Scientist: The target is a PHD-type domain-containing protein from Macrosiphum euphorbiae, possibly just one domain: MKSIGEHMLRLRKKVLGLVPFEKLDVLTRHFEMLIWFVDKDVASIAVSGNGFISETAIENNPNNIHCAVLDSNLAIDDIKRYFDNDGWAALKQVVDIKRINPTWICKCCNEDSSNNSICCNRCLEWFHFKCVNVKTTLKKKIWFCRICKETYD

The starting design is a 70-residue minibinder: MASDEELRAEAIEIVAELIERPLGLDYLEGIRRKLRSLIEQAKKGGAADRIVEALERILESVEERERRAQ

This is the structural model for those sequences.
């Protein structure tokens, strides 16, 4: 294992800027998807090639699952490789349950956001136009929320 | 030759660093060289396919970050 000094050296320069979720490098994209279902430590170990995620690690309450799973264009099968058979079955079950009774909640006000809302292209959370002061007539397809701008930009 | 255990430990450490981002191009170049060496050692040593595949995915991510930064 390398020293603490090498760890601190990587903090001197920023390389990765704010990009849409689909443009993230494969490691980051897989890690982000995994943390929708499991703790960060479990996700980190899995993407390192160390073990398989089991059924017991998986969030089983559909209300705690990220709404991004409702997007049919999201390739959730990309993370199948990180799970054992029972773990993958458990993930698909909670996703199926969420898709049967879908809910979008505005991250700003915690109210239903199935209408008049915009999706942040980085965190994939939904926000009412009114809550984030975005005009409904603008067909700008790439938008980032304030949290992501502050975190990654 | 690195053992499977040593390869796993190296992968965990590299992933932790990359997830904590951001990293500079000089640092990414160092990680890329280390990953290529680890992959070579893993293949010559007959490491488990899963370890080799994980190291190759991590290398792909580092290379993608380097391209984006240039």
């Amino acid at each position: 294992m390398k020293s603490i000094g090498e760890h601190m050296l990587r903090l001197r320069k920023k390389v990765l800027g704010l990009v849409p979720f689909e443009k993230l490098d494969v490691l980051t994209r897989h890690f982000e998807m995994l943390i929708w279902f499991v703790d960060k430590d479990v996700a980190s170990i899995a993407v390192s090639g160390n073990g398989f995620i089991s059924e017991t690690a998986i969030e089983n309450n559909p209300n705690n699952i990220h709404c991004a799973v409702l997007d049919s264009n999201l390739a959730i099968d990309d993370i199948k490789r990180y799970f054992d058979n029972d773990g993958w079955a458990a993930l698909k079950q909670v996703v199926d349950i969420k898709r049967i009774n879908p809910t979008w909640i505005c991250k700003c006000c915690n109210e239903d956001s199935s209408n008049n809302s915009i999706c942040c292209n980085r965190c994939l959370e939904w926000f009412h136009f009114k809550c984030v002061n975005v005009k409904t007539t603008l067909k700008k397809k790439i938008w980032f929320c304030r949290i992501c701008k502050e975190t990654y930009d | 030759m690195a053992s499977d255990e040593e390869l796993r430990a190296e992968a965990i450490e590299i992933v932790a660093e990359l997830i904590e981002r951001p990293l500079g191009l000089d640092y990414l170049e160092g990680i890329r060289r280390k990953l290529r060496s680890l992959i070579e050692q893993a293949k010559k040593g007959g490491a488990a396919d899963r370890i080799v595949e994980a190291l190759e995915r991590i290398l792909e991510s580092v290379e993608e970050r380097e391209r984006r930064a240039q």

How does it sit?

Colleague: It binds mainly through its first and third helices in the model. The first lies against target Leu27, Phe31, Val47, Ser48 and Asn50, while the third runs from target Phe52 and Arg81 to the loop around Asp25. All structures and outcomes here are computed, with no experimental test behind them.

Scientist: The first trial is p.Arg21Trp, at a binder loop position with no steady target contact. Does it stick better?

Colleague: No, predicted binding is worse. Tryptophan only grazes target Leu11, and binder Arg8 loses its backbone hydrogen bond to target Asn50. The ring seems to gain little for its bulk.

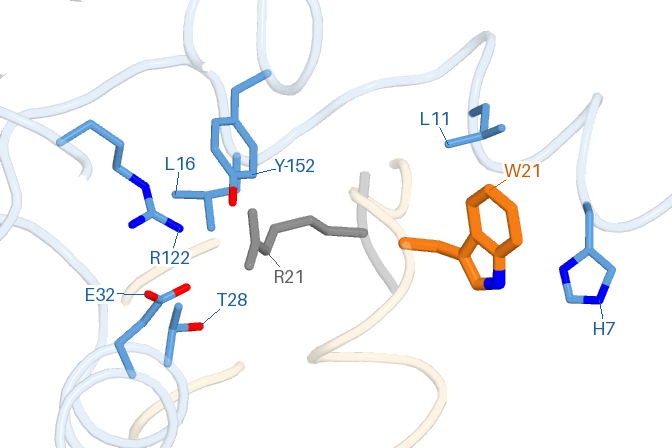
The p.Arg21Trp site near target Leu11 and Leu16, with the old side chain gray, the new one orange and target residues blue. The close-ups each come from a single predicted structure, whose polar contacts are dashed; the description keeps to bonds found in a majority of the models.

Scientist: What happens with p.Glu13Arg? That first-helix glutamate has no lasting target contact.

Colleague: Predicted binding weakens. Arginine finds no partner either, and the binder shifts. The contacts don't explain the loss.

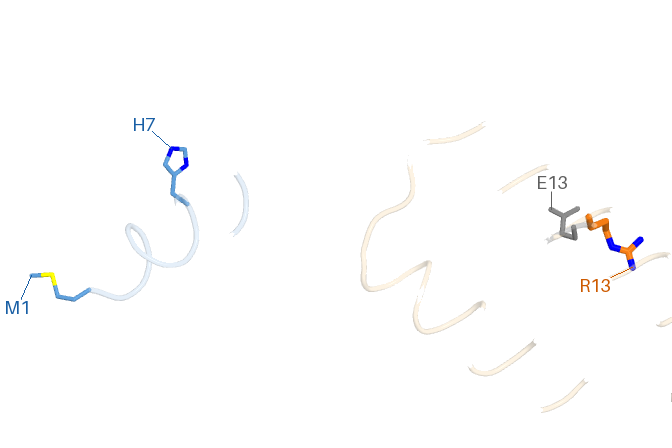
The p.Glu13Arg site with target Met1 and His7.

Scientist: Should I worry about p.Glu20Thr/p.Arg21Gly/p.Leu23Tyr/p.Arg50Val? Binder Glu20 and Leu23 brush target His7 and Val15 respectively, and Arg21 is free. Third-helix Arg50 rests on target Phe52 and hydrogen-bonds to the backbone of Gly49, Gly51 and Arg81.

Colleague: Yes, binding is predicted to worsen greatly. Tyr23 makes a backbone hydrogen bond with target Val15, but Thr20 and Gly21 hold nothing, Val50 only skims target Gly49, and the pose moves. No single substitution can be blamed.

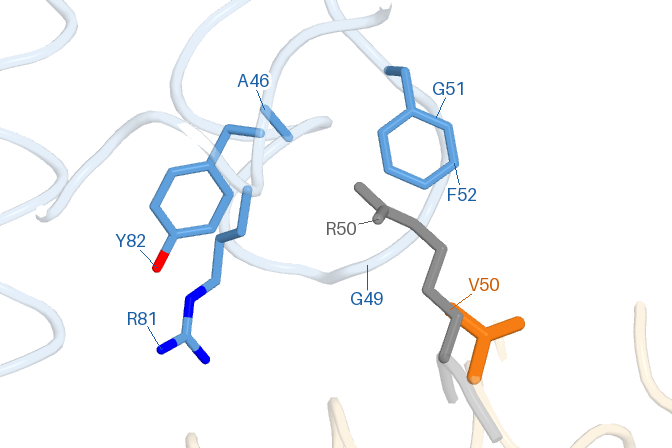
The p.Arg50Val site with target Gly49, Gly51, Phe52 and Arg81.

Scientist: Is p.Arg8Lys worth it? In the first helix, Arg8 lies against target Asn50 and makes a backbone hydrogen bond with it.

Colleague: Not for binding; little change is expected. Lysine, also long and positive, keeps both interactions. The starting design remains the running best.

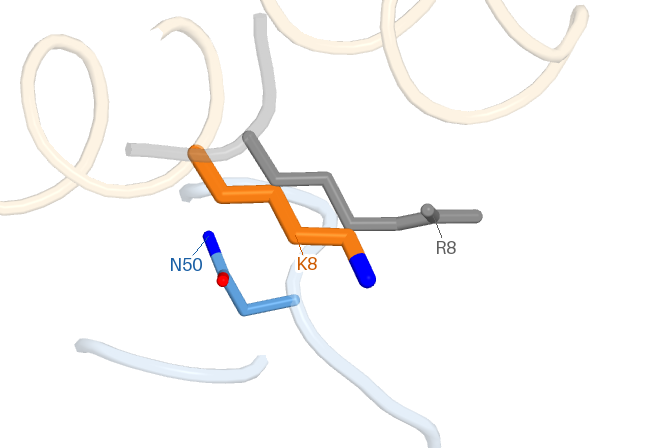
The p.Arg8Lys site with target Asn50.

Scientist: Does p.Leu23Ser/p.Tyr27Phe/p.Ala54His/p.Ile58Val help? Binder Leu23 brushes target Val15, and second-helix Tyr27 has no steady partner. In the third helix, Ala54 skims target Val47, Ser48 and Gly49, and Ile58 skims Leu27 and Val47.

Colleague: No, predicted binding is far worse, with no reliable placement. Histidine may crowd the space around position 54, but this trial can't isolate that.

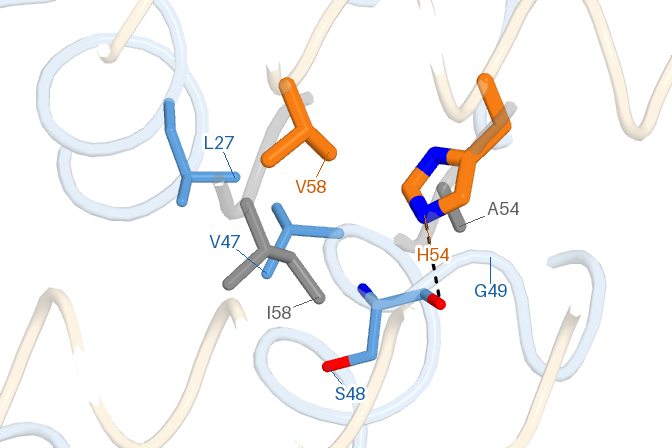
The p.Ala54His and p.Ile58Val sites with target Leu27, Val47, Ser48 and Gly49.

Scientist: What if we use p.Arg50Phe alone, replacing the arginine that bonds to the target backbone beside Phe52?

Colleague: Binding is expected to weaken. Phenylalanine only grazes target Gly49. As the binder shifts, its Ile58 meets target Leu27, but its Ala11, Val15 and Leu18 lose contacts. A rigid, nonpolar ring probably suits this backbone-lined site poorly.

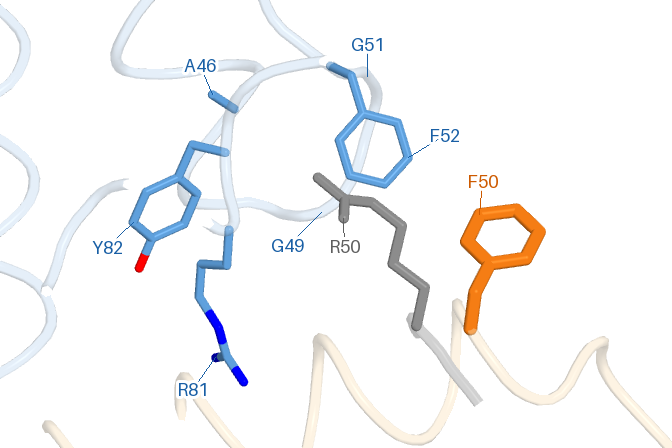
The p.Arg50Phe site with target Gly49, Phe52 and Arg81.

Scientist: Could p.Glu17Trp wreck binding? Glu17, in the first helix, has no regular target partner.

Colleague: It is predicted to hurt. Tryptophan has no partner either. The pose shifts and brings binder Ile19 and Ile58 onto target Leu27, so the contacts offer no clear cause.

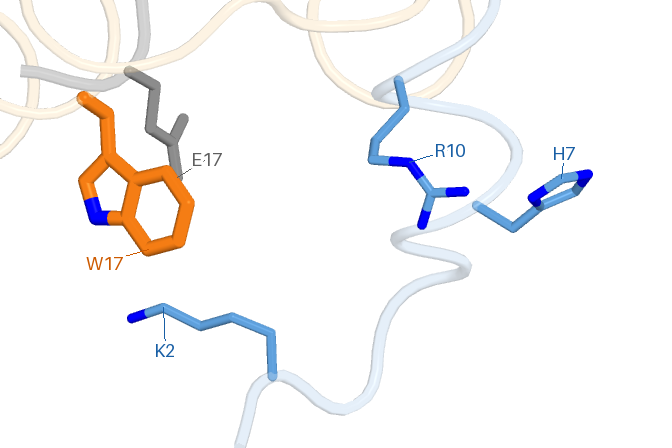
The p.Glu17Trp site with target Lys2, His7 and Arg10.

Scientist: Is p.Arg68Glu worthwhile? Late in the third helix, Arg68 forms a salt bridge with target Asp25 and hydrogen-bonds to the backbone of target Lys23.

Colleague: Probably not; predicted binding falls sharply. Glutamate loses both interactions, and the binder shifts, giving up first-helix packing despite new contacts elsewhere. Target Asp25 likely repels the added negative charge.

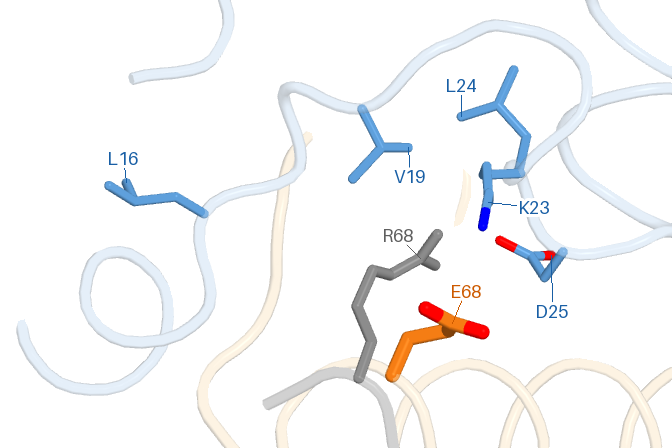
The p.Arg68Glu site with target Lys23 and Asp25.

Scientist: Third-helix Glu64 lies against that same target Asp25. Does p.Glu64Lys tighten binding?

Colleague: No, the prediction is worse. Lysine stays against Asp25 and hydrogen-bonds to the backbone of target Lys23. Binder Pro22 gains a contact with target Arg12, while binder Glu60 leaves target Val26. Perhaps the longer side chain disturbs the local fit.

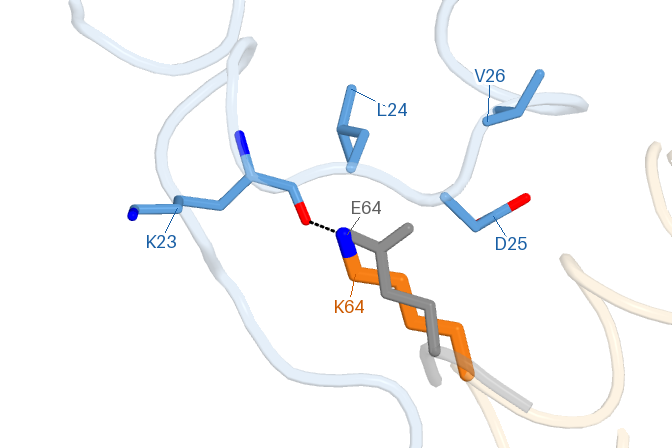
The p.Glu64Lys site with target Lys23, Asp25 and Val26.

Scientist: What comes of p.Arg21Tyr/p.Pro22Leu/p.Leu28Tyr/p.Arg65Glu? Binder Arg21 and Pro22 lack steady contacts, and second-helix Leu28 rests on target Val15. Third-helix Arg65 forms a salt bridge with target Asp25 and hydrogen-bonds to Thr28.

Colleague: Predicted binding gets much weaker, and no dependable pose emerges. Another acid facing target Asp25 is a plausible cause, though the other substitutions could contribute.

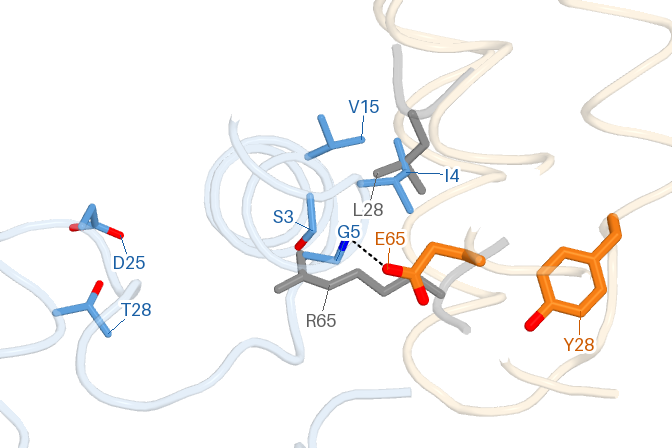
The p.Arg65Glu and p.Leu28Tyr sites with target Val15, Asp25 and Thr28.

Scientist: Should p.Leu28Phe alone concern me, given that leucine's contact with target Val15?

Colleague: Yes, a large loss is predicted. Phenylalanine keeps no steady target contact. Both side chains are hydrophobic, so shape may matter here, with an aromatic ring fitting poorly.

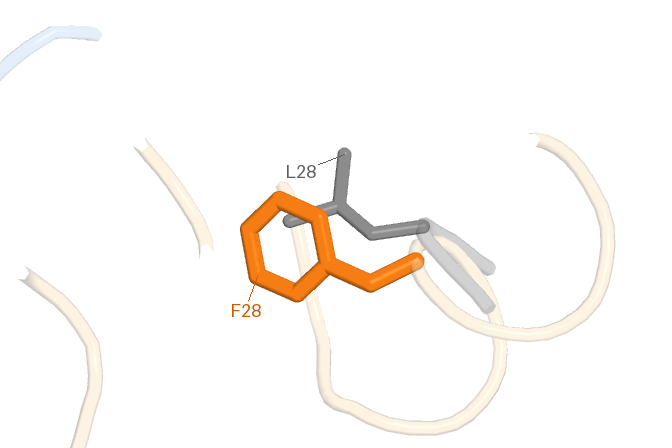
The p.Leu28Phe site, with the old binder overlaid on the new pose and no target residue close enough to draw.

Scientist: Is p.Ala54Ser worth making? The alanine lightly touches target Val47, Ser48 and Gly49.

Colleague: Probably not; binding is predicted to fall. Serine hydrogen-bonds to the backbone of target Ser48, but the pose shifts. Binder Ile58 gains packing while Ala11, Val15 and Leu18 lose some, a cost the new bond apparently can't cover.

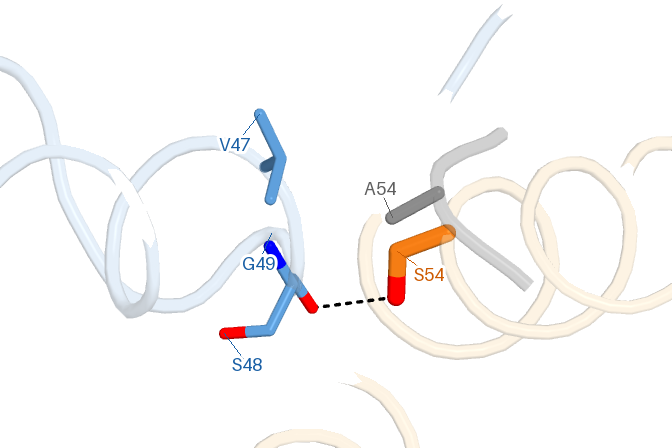
The p.Ala54Ser site with target Val47, Ser48 and Gly49.

Scientist: Does p.Glu20Pro/p.Leu23His/p.Arg50Ile/p.Glu64Gln stick better? Binder Glu20 and Leu23 graze target His7 and Val15, Arg50 bonds to the backbone near target Phe52, and Glu64 meets target Asp25.

Colleague: No, it is predicted to be far worse, without a trustworthy pose. Proline could distort the first helix's end, and isoleucine's side chain cannot hydrogen-bond, but the effects are inseparable.

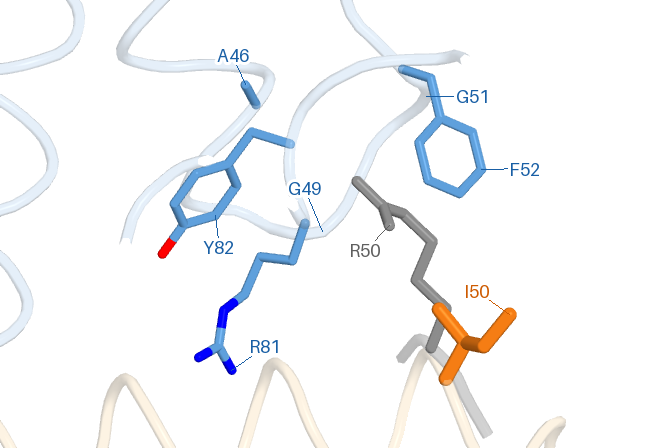
The p.Arg50Ile site, overlaid on the earlier design's pose, with target Gly49, Phe52 and Arg81.

Scientist: What happens with p.Arg50Gln, again replacing the arginine bonded to the backbone of target Gly49, Gly51 and Arg81?

Colleague: Predicted binding improves, making this the running best. Glutamine rests on target Gly49 and Phe52 without those bonds, so they are evidently dispensable. In the shifted pose, binder Arg8 hydrogen-bonds to the target Gly49 backbone and binder Ile58 meets target Leu27. A flexible, neutral, polar side chain may settle here better than arginine or phenylalanine.

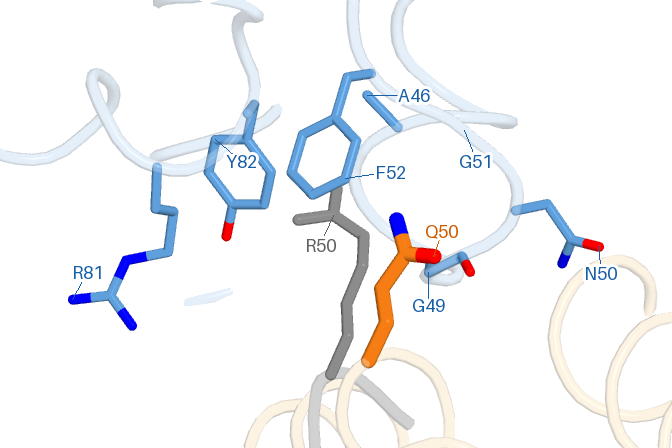
The p.Arg50Gln site with target Gly49, Phe52 and Arg81.

Scientist: On that design, is p.Val15Ala/p.Pro22Trp/p.Ile58Leu/p.Arg68Ala risky? Binder Val15 contacts target Leu27, Val47 and Ser48. Pro22 now touches target Leu16, Ile58 touches target Leu27, and Arg68 bonds to the target Lys23 backbone.

Colleague: Yes, predicted binding drops steeply, and the placement is uncertain. Trimming binder Val15 may leave a hydrophobic gap, but every substitution here alters a contact.

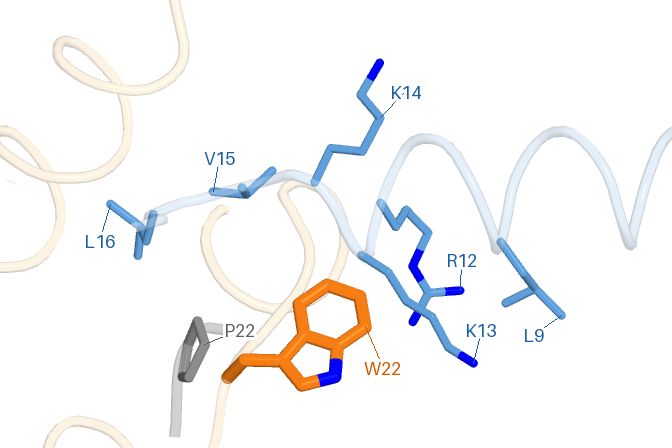
The p.Pro22Trp site, overlaid on the earlier design's pose, with target Arg12, Val15 and Leu16.

Scientist: Is p.Glu64Gln worth trying by itself? In the running best, Glu64 lies against target Asp25 and hydrogen-bonds to the backbone of target Val26.

Colleague: Probably, yes. A gain is predicted, and it joins Gln50 in the running best. Glutamine keeps those interactions and adds packing against Val26, although binder Arg68 loses its bond to target Lys23. It likely eases repulsion from Asp25 while preserving glutamate's shape, which lysine does not.

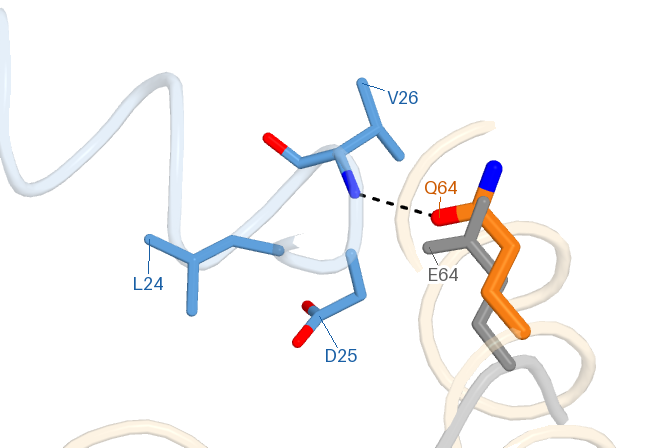
The p.Glu64Gln site with target Leu24, Asp25 and Val26.

Scientist: Does p.Ala11Asp/p.Arg21Lys/p.Tyr27Phe/p.Arg65Val improve on that? Binder Ala11 sits against target Ser48, Arg21 and Tyr27 lack steady partners, and Arg65 holds target Asp25 and Thr28.

Colleague: No, predicted binding is much worse, with no convincing pose. Burying a charge at position 11 or losing the Arg65 salt bridge might be responsible; neither is tested alone.

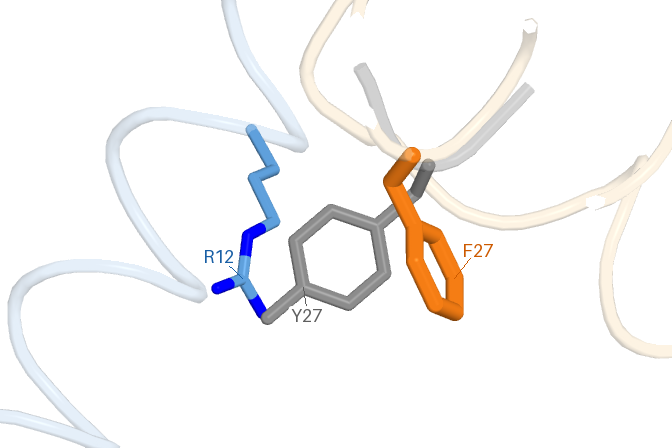
The p.Tyr27Phe site, overlaid on the earlier design's pose, with target Arg12.

Scientist: What happens with p.Ile12Gln/p.Leu23Pro/p.Tyr27Glu/p.Ala69Gln? Binder Ile12 rests on target Asn50, Leu23 grazes target Arg12, Tyr27 is unengaged, and Ala69 contacts target Val15.

Colleague: Predicted binding improves, and all four carry forward. Glu27 forms a salt bridge with target Arg12. Gln12 stays on target Asn50, Pro23 brushes target Arg12 and Val15, and Gln69 only skims that valine. Binder Pro22 gains a backbone hydrogen bond to target Arg12, Arg65 reaches target Leu16, and Arg68 regains target Lys23. The new charge pair may help, but the credit belongs to the set.

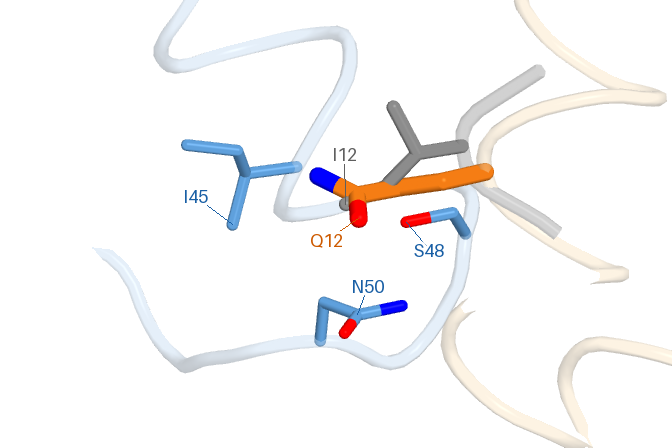
The p.Ile12Gln site with target Ile45, Ser48 and Asn50.

Scientist: Which design is best overall?

Colleague: That one, carrying p.Ile12Gln/p.Leu23Pro/p.Tyr27Glu/p.Arg50Gln/p.Glu64Gln/p.Ala69Gln. It is predicted to bind far better than the start, with a confidently modelled interface. Its sequence is: MASDEELRAEAQEIVAELIERPPGLDELEGIRRKLRSLIEQAKKGGAADQIVEALERILESVEQRERRQQ

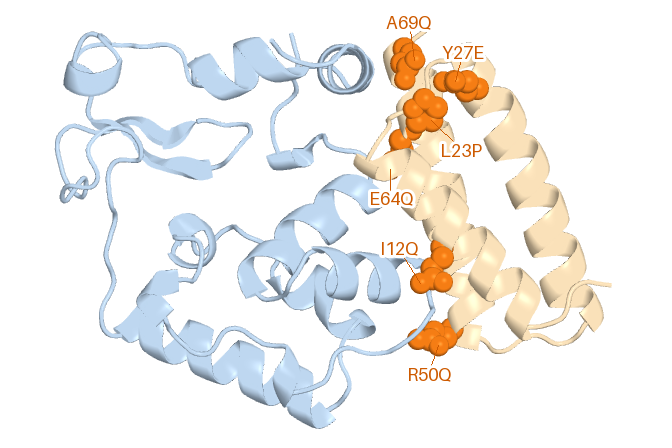
The final complex, with the target pale blue, the binder pale orange and side chains differing from the start as orange spheres.

Scientist: So what does this target want from a binder?

Colleague: The predictions favor compact nonpolar side chains at binder positions 11, 15, 18 and 19, covering target Leu27, Phe31, Val47 and Ser48, with arginine or lysine at 8 beside target Asn50. Around target Asp25, they favor Ser61 for hydrogen bonding, neutral Gln64, and arginines at 65 and 68. Glutamine suits position 50, against target Gly49 and Phe52. Binder Pro22 and Glu27 engage target Arg12, though their individual value is unresolved.

They disfavor glutamate at binder position 68, lysine at 64, phenylalanine at 28 or 50, and serine at 54. Tryptophan at 17 or 21 and arginine at 13 also lower predicted binding, so even positions without a steady contact need care.